# Reading a minibinder interface on dCTP deaminase

A valine on a strand of the target, dCTP deaminase from Azospirillum, offers a binder both a nonpolar side chain to cover and a backbone to hydrogen-bond with. Around it lie more strand residues, a histidine and a loop bearing lysine and proline.

Target sequence: MRSKPNSPPLEAQHDHRGQELHPRRKPLTMLLCDTEISLSGIIEPFEEGQVRKAGTSYGLSSYGYDVRLGREFVTIKPTGWALSPDTISEADVMRTEADTFVLHPGAFVLAVTAEYLRMPADVTGLVCDKSSWARCGLSVQNTVLEAGWHGEVTLELHNQSPRPLLLTAGQGIAQVLFVKGMPCATTYADRAGRYQGQRGVTLPRR

Starting binder, 76 residues: MKFTKKEQELLEAIKAALKEAKKRKEDPGLAPMGQNALNFLLDAVASREADEEAWARSMLNQSKTNYKYLKQELAK

The predicted pose of the binder on its target:
């Protein structure tokens, strides 16, 4: 009497049902999901789950990554006259390192991510607000992380609420989305980009 | 409101710097730096008295930071 062995299904491995699901054209641009972000090596240190600290979470989400607030905070001195990206310098700012920072109503602060990011030549990063902070009136400016760039992300934070906010180092502060396309012909590194390898809060460079 | 010895010393330093900042009409942003340092100190003391340790610690640090940079500006 013959009993049939039950082979495990092949669908989790290399199920080539005689056809490839997407192979006949170049890959389309797509937003990276959690498994793709996890395997990408873009983010260091990397948190695979969602971890709550000081009322917000950080770590991997379904289609993005919640980055942590670092310890450096930079504000603009109210002295002097007009600012522009080509004139702002260390003389215009006040820098501090702290575990917490009070952001008063209407105030602006430059901050930095705790994570170091290394963007592949075929991935662009989009820095977005976290909804929990946005509903408290915190605005994060949505900036672009160029393909081939690496560094710690400078964050631009503004308190739109009538109440002060307490920012805590190590808490989730912003979400980054990752968009994959074809590998670019010229990366940020190939252009000798001014912000390559930046650490800490980085002012505009000439 | 009751200041510790260190808080009182900072208060007097800030008040002196703010007085000097107000004399410098060529840079009207100096007085706001001094007022910010003062406001943060007062808020830090109030937060400490209300047992809000994280708020008090942050506000005291921001008071000291504004004061430090004001002193640097006044030295120019």
């Amino acid at each position: 009497m013959r009993s049939k062995p039950n082979s495990p299904p092949l669908e989790a491995q290399h199920d080539h049902r005689g056809q490839e699901l997407h192979p006949r054209r170049k890959p389309l641009t797509m937003l990276l999901c959690d498994t793709e972000i996890s395997l990408s090596g873009i983010i260091e240190p990397f948190e695979e789950g969602q971890v709550r600290k000081a009322g917000t979470s950080y770590g991997l989400s379904s289609y993005g990554y919640d980055v942590r607030l670092g310890r450096e905070f930079v504000t603009i001195k109210p002295t002097g006259w007009a600012l522009s990206p080509d004139t702002i310098s260390e003389a215009d700012v006040m820098r501090t390192e702290a575990d917490t920072f009070v952001l008063h109503p209407g105030a602006f602060v430059l901050a930095v991510t705790a994570e170091y990011l290394r963007m592949p030549a075929d991935v662009t990063g989009l820095v977005c607000d976290k909804s929990s902070w946005a509903r408290c009136g915190l605005s994060v400016q949505n900036t672009v992380l160029e393909a081939g760039w690496h560094g710690e992300v400078t964050l631009e934070l503004h308190n739109q609420s009538p109440r002060p906010l307490l920012l805590t180092a190590g808490q989730g502060i912003a979400q980054v989305l990752f968009v994959k396309g074809m590998p670019c012909a010229t990366t940020y590194a190939d252009r000798a980009g001014r912000y390559q390898g930046q650490r800490g809060v980085t002012l505009p460079r000439r | 409101m009751k200041f510790t010895k260190k808080e009182q010393e900072l208060l007097e330093a800030i008040k002196a710097a703010l007085k000097e900042a107000k004399k410098r009409k060529e840079d009207p942003g100096l007085a706001p730096m001094g007022q910010n340092a003062l406001n943060f100190l007062l808020d830090a003391v109030a937060s400490r008295e209300a047992d809000e340790e994280a708020w008090a610690r942050s506000m005291l640090n921001q008071s000291k930071t504004n004061y430090k940079y004001l002193k640097q500006e006044l030295a120019k």

All structures and binding outcomes here are computed predictions, not measurements. Each mutant is made from, and compared with, the incumbent, the best design so far.

## The target's P78 loop and its surroundings

Q: If we make P32S in the binder, do we lose predicted affinity?

A: No, we are predicted to gain a great deal. Serine rests against the target's P78 just as proline does, so the contacts do not explain the gain. Position 32 lies in binder helix 2, where serine may relieve a backbone constraint imposed by proline. This mutant becomes the incumbent.

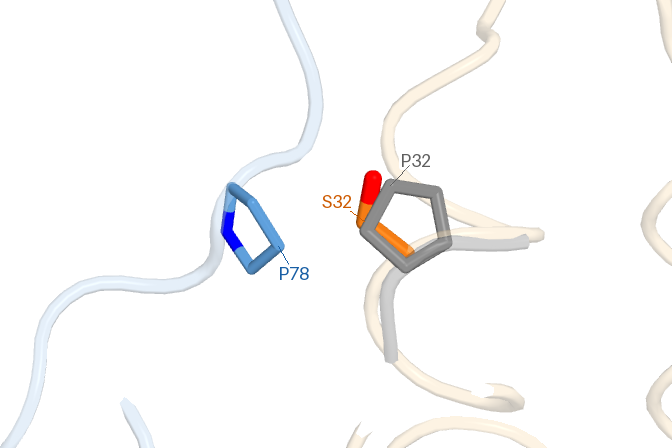
P32S beside target P78, with the old side chain gray, the new one orange and the target residue blue. Each close-up shows one of several predicted models, with close polar atoms joined by dashes; the text follows the consensus of the predictions, so the two can differ.

Q: Do L30H and A54H undermine what the incumbent is predicted to do well?

A: No, the mutant keeps pace in the prediction. In helix 2, histidine only grazes the target's T79, which leucine lies against, and binder M33 also loses its T79 contact. In helix 3, position 54 stays at the fringe of target T100 and L166. Neither mutation is kept.

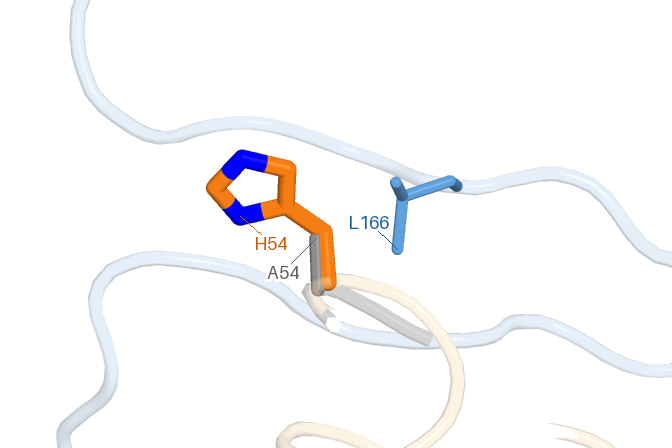
A54H beside target L166.

Q: If we introduce E26T and S32Y, should we expect the binder to improve?

A: No, expect a decline. Binder loop position 26 makes no lasting target contact with either residue, and tyrosine at 32 still meets the target's P78. The ring may be too bulky there, though the two mutations are not separated. The incumbent stands.

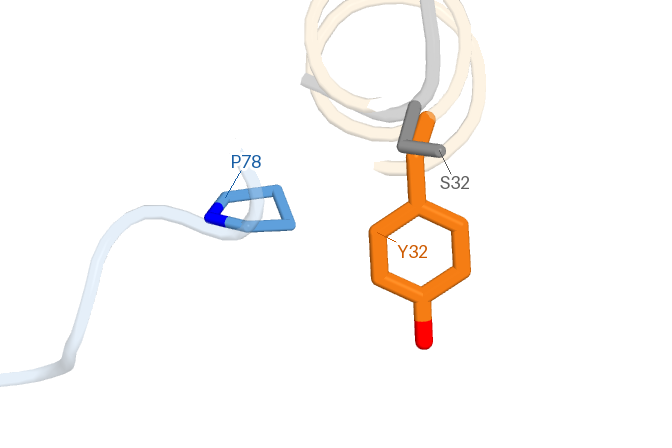
S32Y beside target P78.

Q: Is predicted binding increased, decreased or unchanged by L30F with Y69V?

A: Decreased, and sharply. In the incumbent, L30 contacts target T79, while Y69 in helix 3 lies against target K77 and M94 and hydrogen-bonds to the R95 backbone. The mutant cannot be placed reliably on the target. Valine lacks tyrosine's reach and hydroxyl, a plausible cause, although L30F may contribute. Both are dropped.

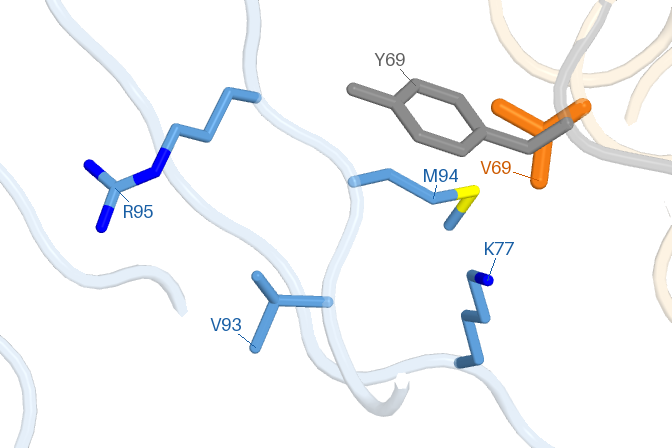
Y69V with target K77, V93, M94 and R95.

Q: What do S32D and E73R do to predicted binding?

A: They weaken it greatly, and no dependable bound arrangement emerges. The incumbent's E73, in helix 3, forms a salt bridge with target K77, so arginine would bring like charges together. Aspartate at 32 would put a charge beside the nonpolar ring of target P78. Either could be costly, and neither is kept.

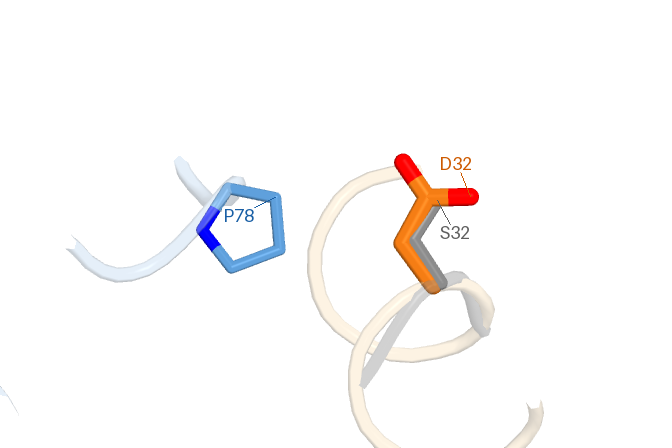
S32D laid onto the earlier design's pose, beside target P78.

## The strand around V102 and its flanks

Q: If we make S58N, do we lose predicted affinity?

A: Yes, predicted affinity falls steeply. The binder's S58, in helix 3, sits against target T100 and hydrogen-bonds to its backbone. With asparagine, the binder's placement becomes uncertain. Both residues are polar, so the likely problem is too little room for a longer side chain. Serine stays.

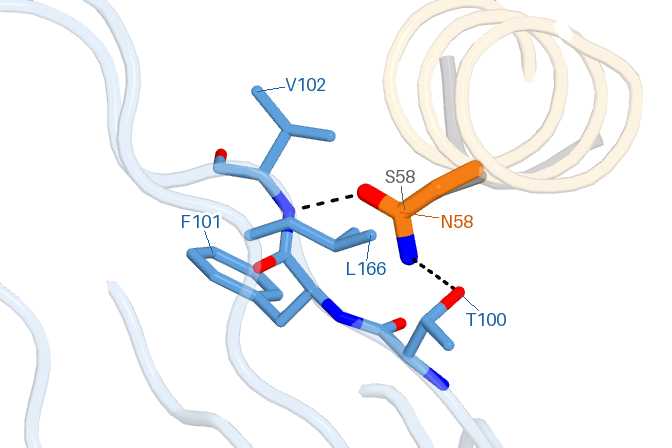
S58N with target T100, F101, V102 and L166.

Q: Do Q62I and N66I undermine the incumbent's predicted hold on the target?

A: Yes, severely, leaving no trustworthy model of the complex. On the incumbent's helix 3, Q62 contacts target F101 and V102 and hydrogen-bonds to the V102 backbone, while N66 meets target M94. An isoleucine side chain cannot make that bond, which may account for part of the loss. The incumbent is unchanged.

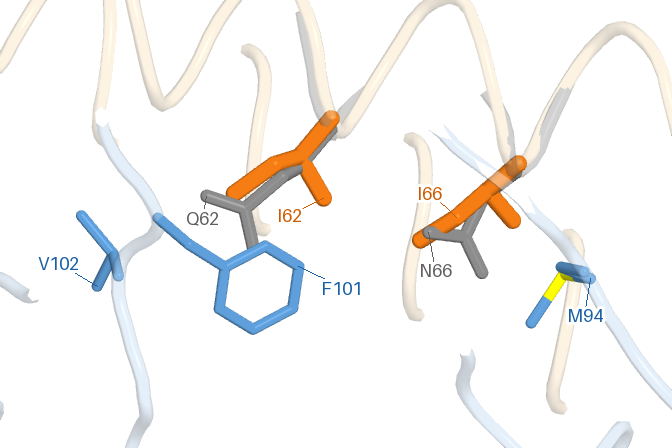
Q62I and N66I laid onto the earlier design's pose, with target M94, F101 and V102.

Q: If we introduce G29E and M59V, should we expect improvement?

A: No, expect a large decline. The incumbent's G29, in helix 2, skims target P78 and T79, and its M59, in helix 3, leans on target V102. The mutant has no convincing docked position. Glutamate may crowd the loop, or the shorter, branched valine may fail to reach the strand. Both are discarded.

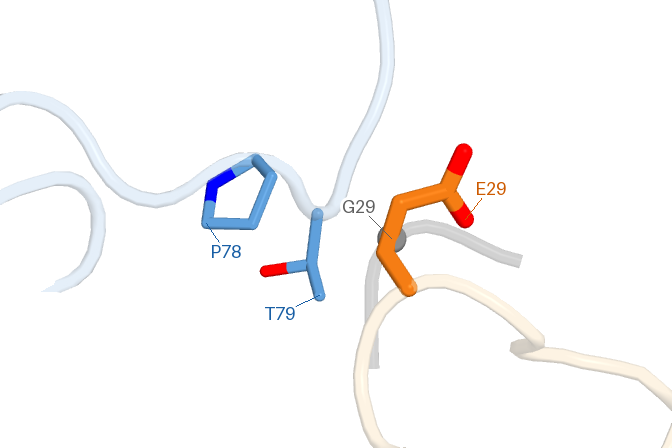
G29E beside target P78 and T79.

Q: Classify predicted binding after F40K and E73W as increased, decreased or unchanged.

A: Decreased, by a wide margin. The mutations remove the helix 2 ring that rests on target H104 and the acid that pairs with target K77. Either loss could matter, but the mutant's placement is too uncertain to reveal new contacts. Neither goes forward.

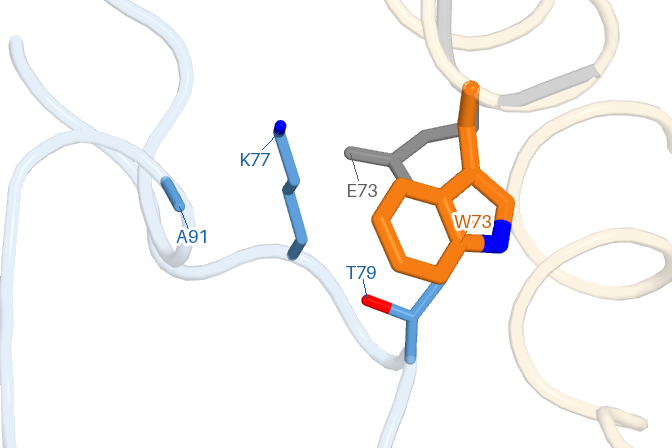
E73W laid onto the earlier design's pose, with target K77, T79 and A91.

Q: What do A54P and M59Y do to predicted binding?

A: They strengthen it. Tyrosine at 59 keeps the contact with target V102 and extends to H104, while proline at 54, like alanine, only brushes target T100 and L166. The ring's broader coverage is a plausible explanation, though proline may also help. Both enter the new incumbent.

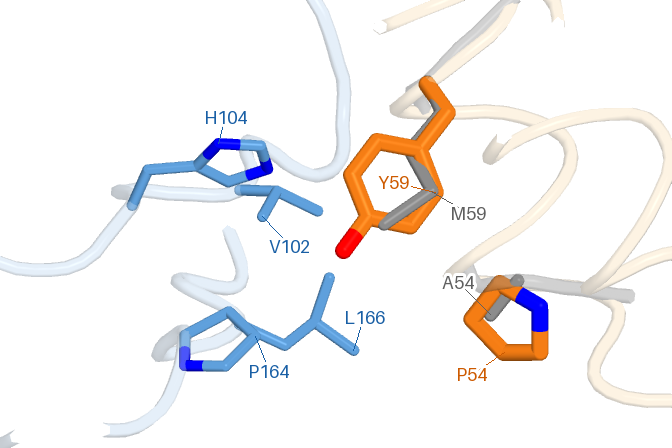
M59Y and A54P with target V102, H104, P164 and L166.

Q: If we make Q62D, do we lose predicted affinity?

A: Yes, it drops heavily, and the binder no longer settles into a reliable position. Glutamine lies along target F101 and V102 and bonds to the V102 backbone. Aspartate is shorter, charged and without a side-chain hydrogen-bond donor. Together with the isoleucine mutant, this suggests that both reach and the amide matter. Q62 stays.

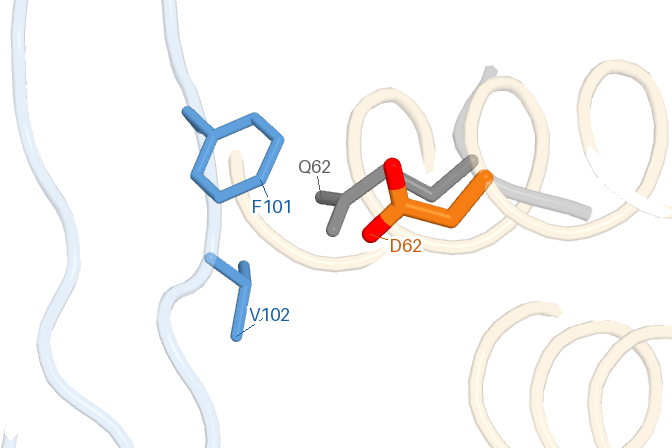
Q62D beside target F101 and V102.

## The loop from K77 to G80

Q: Do D27N and G29W undermine the incumbent's modelled binding?

A: Yes, badly. The binder's loop residue D27 touches target T79 and hydrogen-bonds to the G80 backbone, whereas asparagine hardly engages either. Tryptophan at 29 now covers target P78, T79 and G80 and makes its own bond to the G80 backbone. It may displace residue 27, so added contact need not mean a better design. The incumbent remains.

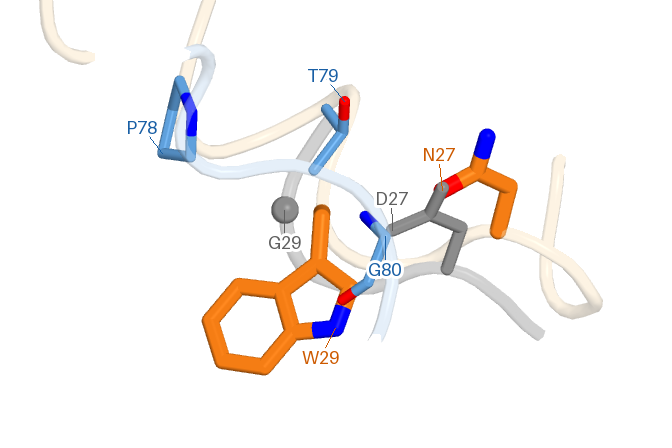
G29W and D27N with target P78, T79 and G80.

Q: If we introduce M33N and D43N, should we expect a better binder?

A: No, expect a much poorer one. In helix 2, M33 spans target P78 and T79, while asparagine reaches only P78. Position 43 stays marginal to target H104, and a new hydrogen bond from binder Y59 to H104 does not compensate. Lost nonpolar cover on the loop may be responsible. Neither mutation is kept.

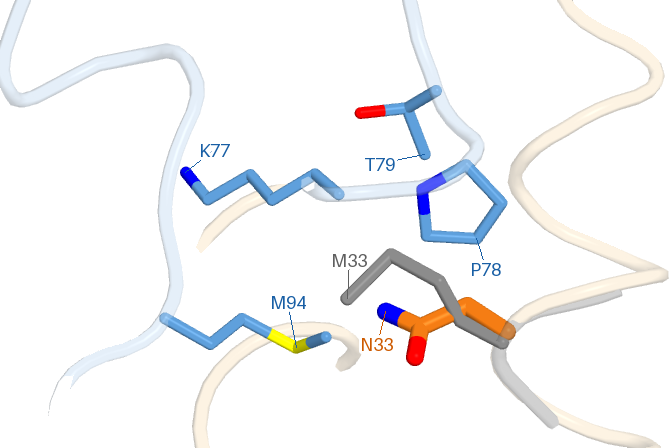
M33N with target K77, P78, T79 and M94.

## Along helix 3, from target T100 to K77

Q: Is predicted binding increased, decreased or unchanged by S58G with N66Y?

A: Increased. Glycine gives up serine's side-chain contacts with target T100 but hydrogen-bonds to it through its own backbone. Tyrosine at 66 meets target M94, as asparagine does. The binder also gains hydrogen bonds from its P54 backbone to T100 and from its T65 to target T96, while its D27 loses the bond to G80. Glycine may let the helix sit closer, consistent with S58N, but its effect is not isolated. Both mutations are carried forward.

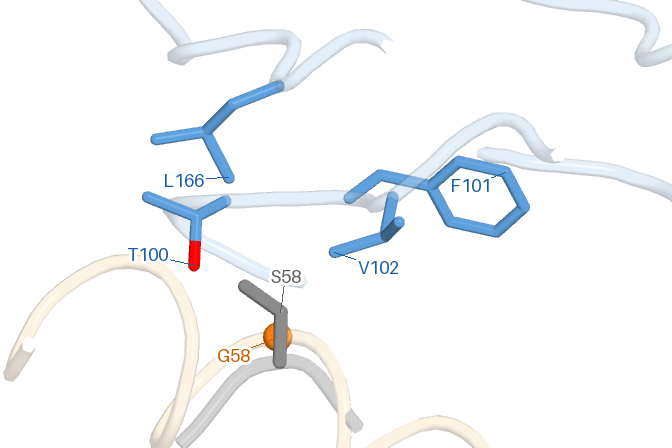
S58G with target T100, F101, V102 and L166.

Q: What do Y66N and E73D do to predicted binding?

A: They strengthen it. The restored asparagine still touches target M94, and the shorter acid keeps the salt bridge with target K77. Binder D27 regains its bond to the G80 backbone, and binder M33 now contacts K77. The target loop may be seated better, though neither mutation can take sole credit. This mutant becomes the incumbent.

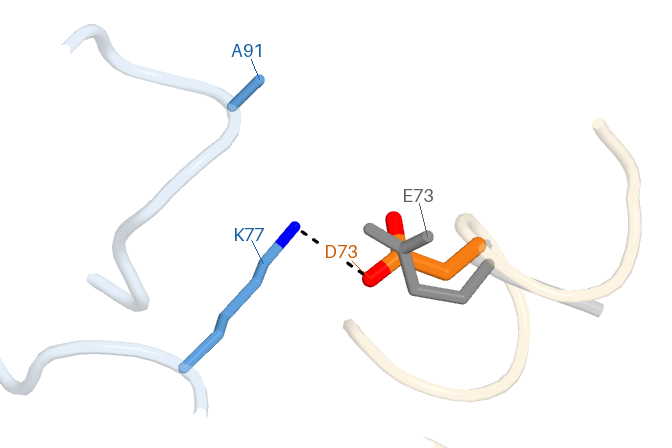
E73D with target K77 and A91.

## The whole interface

The best design carries P32S, A54P, S58G, M59Y and E73D. Its interface is modelled with confidence, and it is predicted to bind far better than the start.

Final sequence: MKFTKKEQELLEAIKAALKEAKKRKEDPGLASMGQNALNFLLDAVASREADEEPWARGYLNQSKTNYKYLKQDLAK

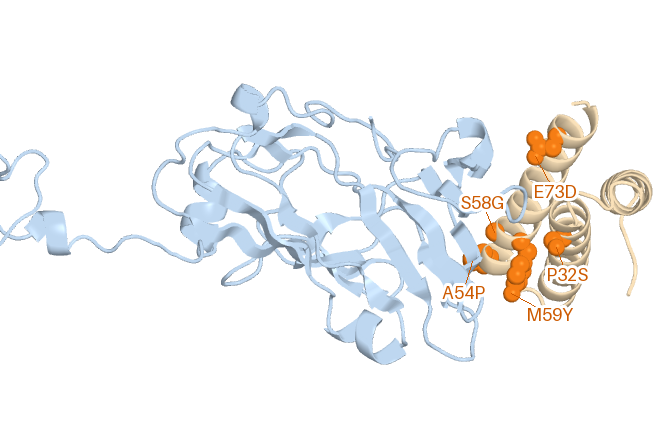
The final complex, with the target pale blue, the binder pale orange and side chains that differ from the start as orange spheres.

Along the target's strands, the predictions favor a helix with a very small residue at 58 facing T100 and glutamine at 62 bonding to the V102 backbone. Aromatic residues flank them: binder Y59 covers target V102 and H104, and binder Y69 spans target K77 and M94. Binder W55, never varied, lies over target V102, P164, L165 and L166, and binder F40 meets H104. Position 66 does not need a ring.

At the target's loop, they favor a small, neutral serine at binder position 32, methionine at 33, D27 together with G29, and an acid at 73 opposite K77. They argue against enlarging 58 or putting aspartate at 62. Less firmly, because these mutations come in pairs, they also argue against bulk or charge at 29 and 32, shorter side chains at 33, 59 and 69, and giving up the ring at 40 or the negative charge at 73.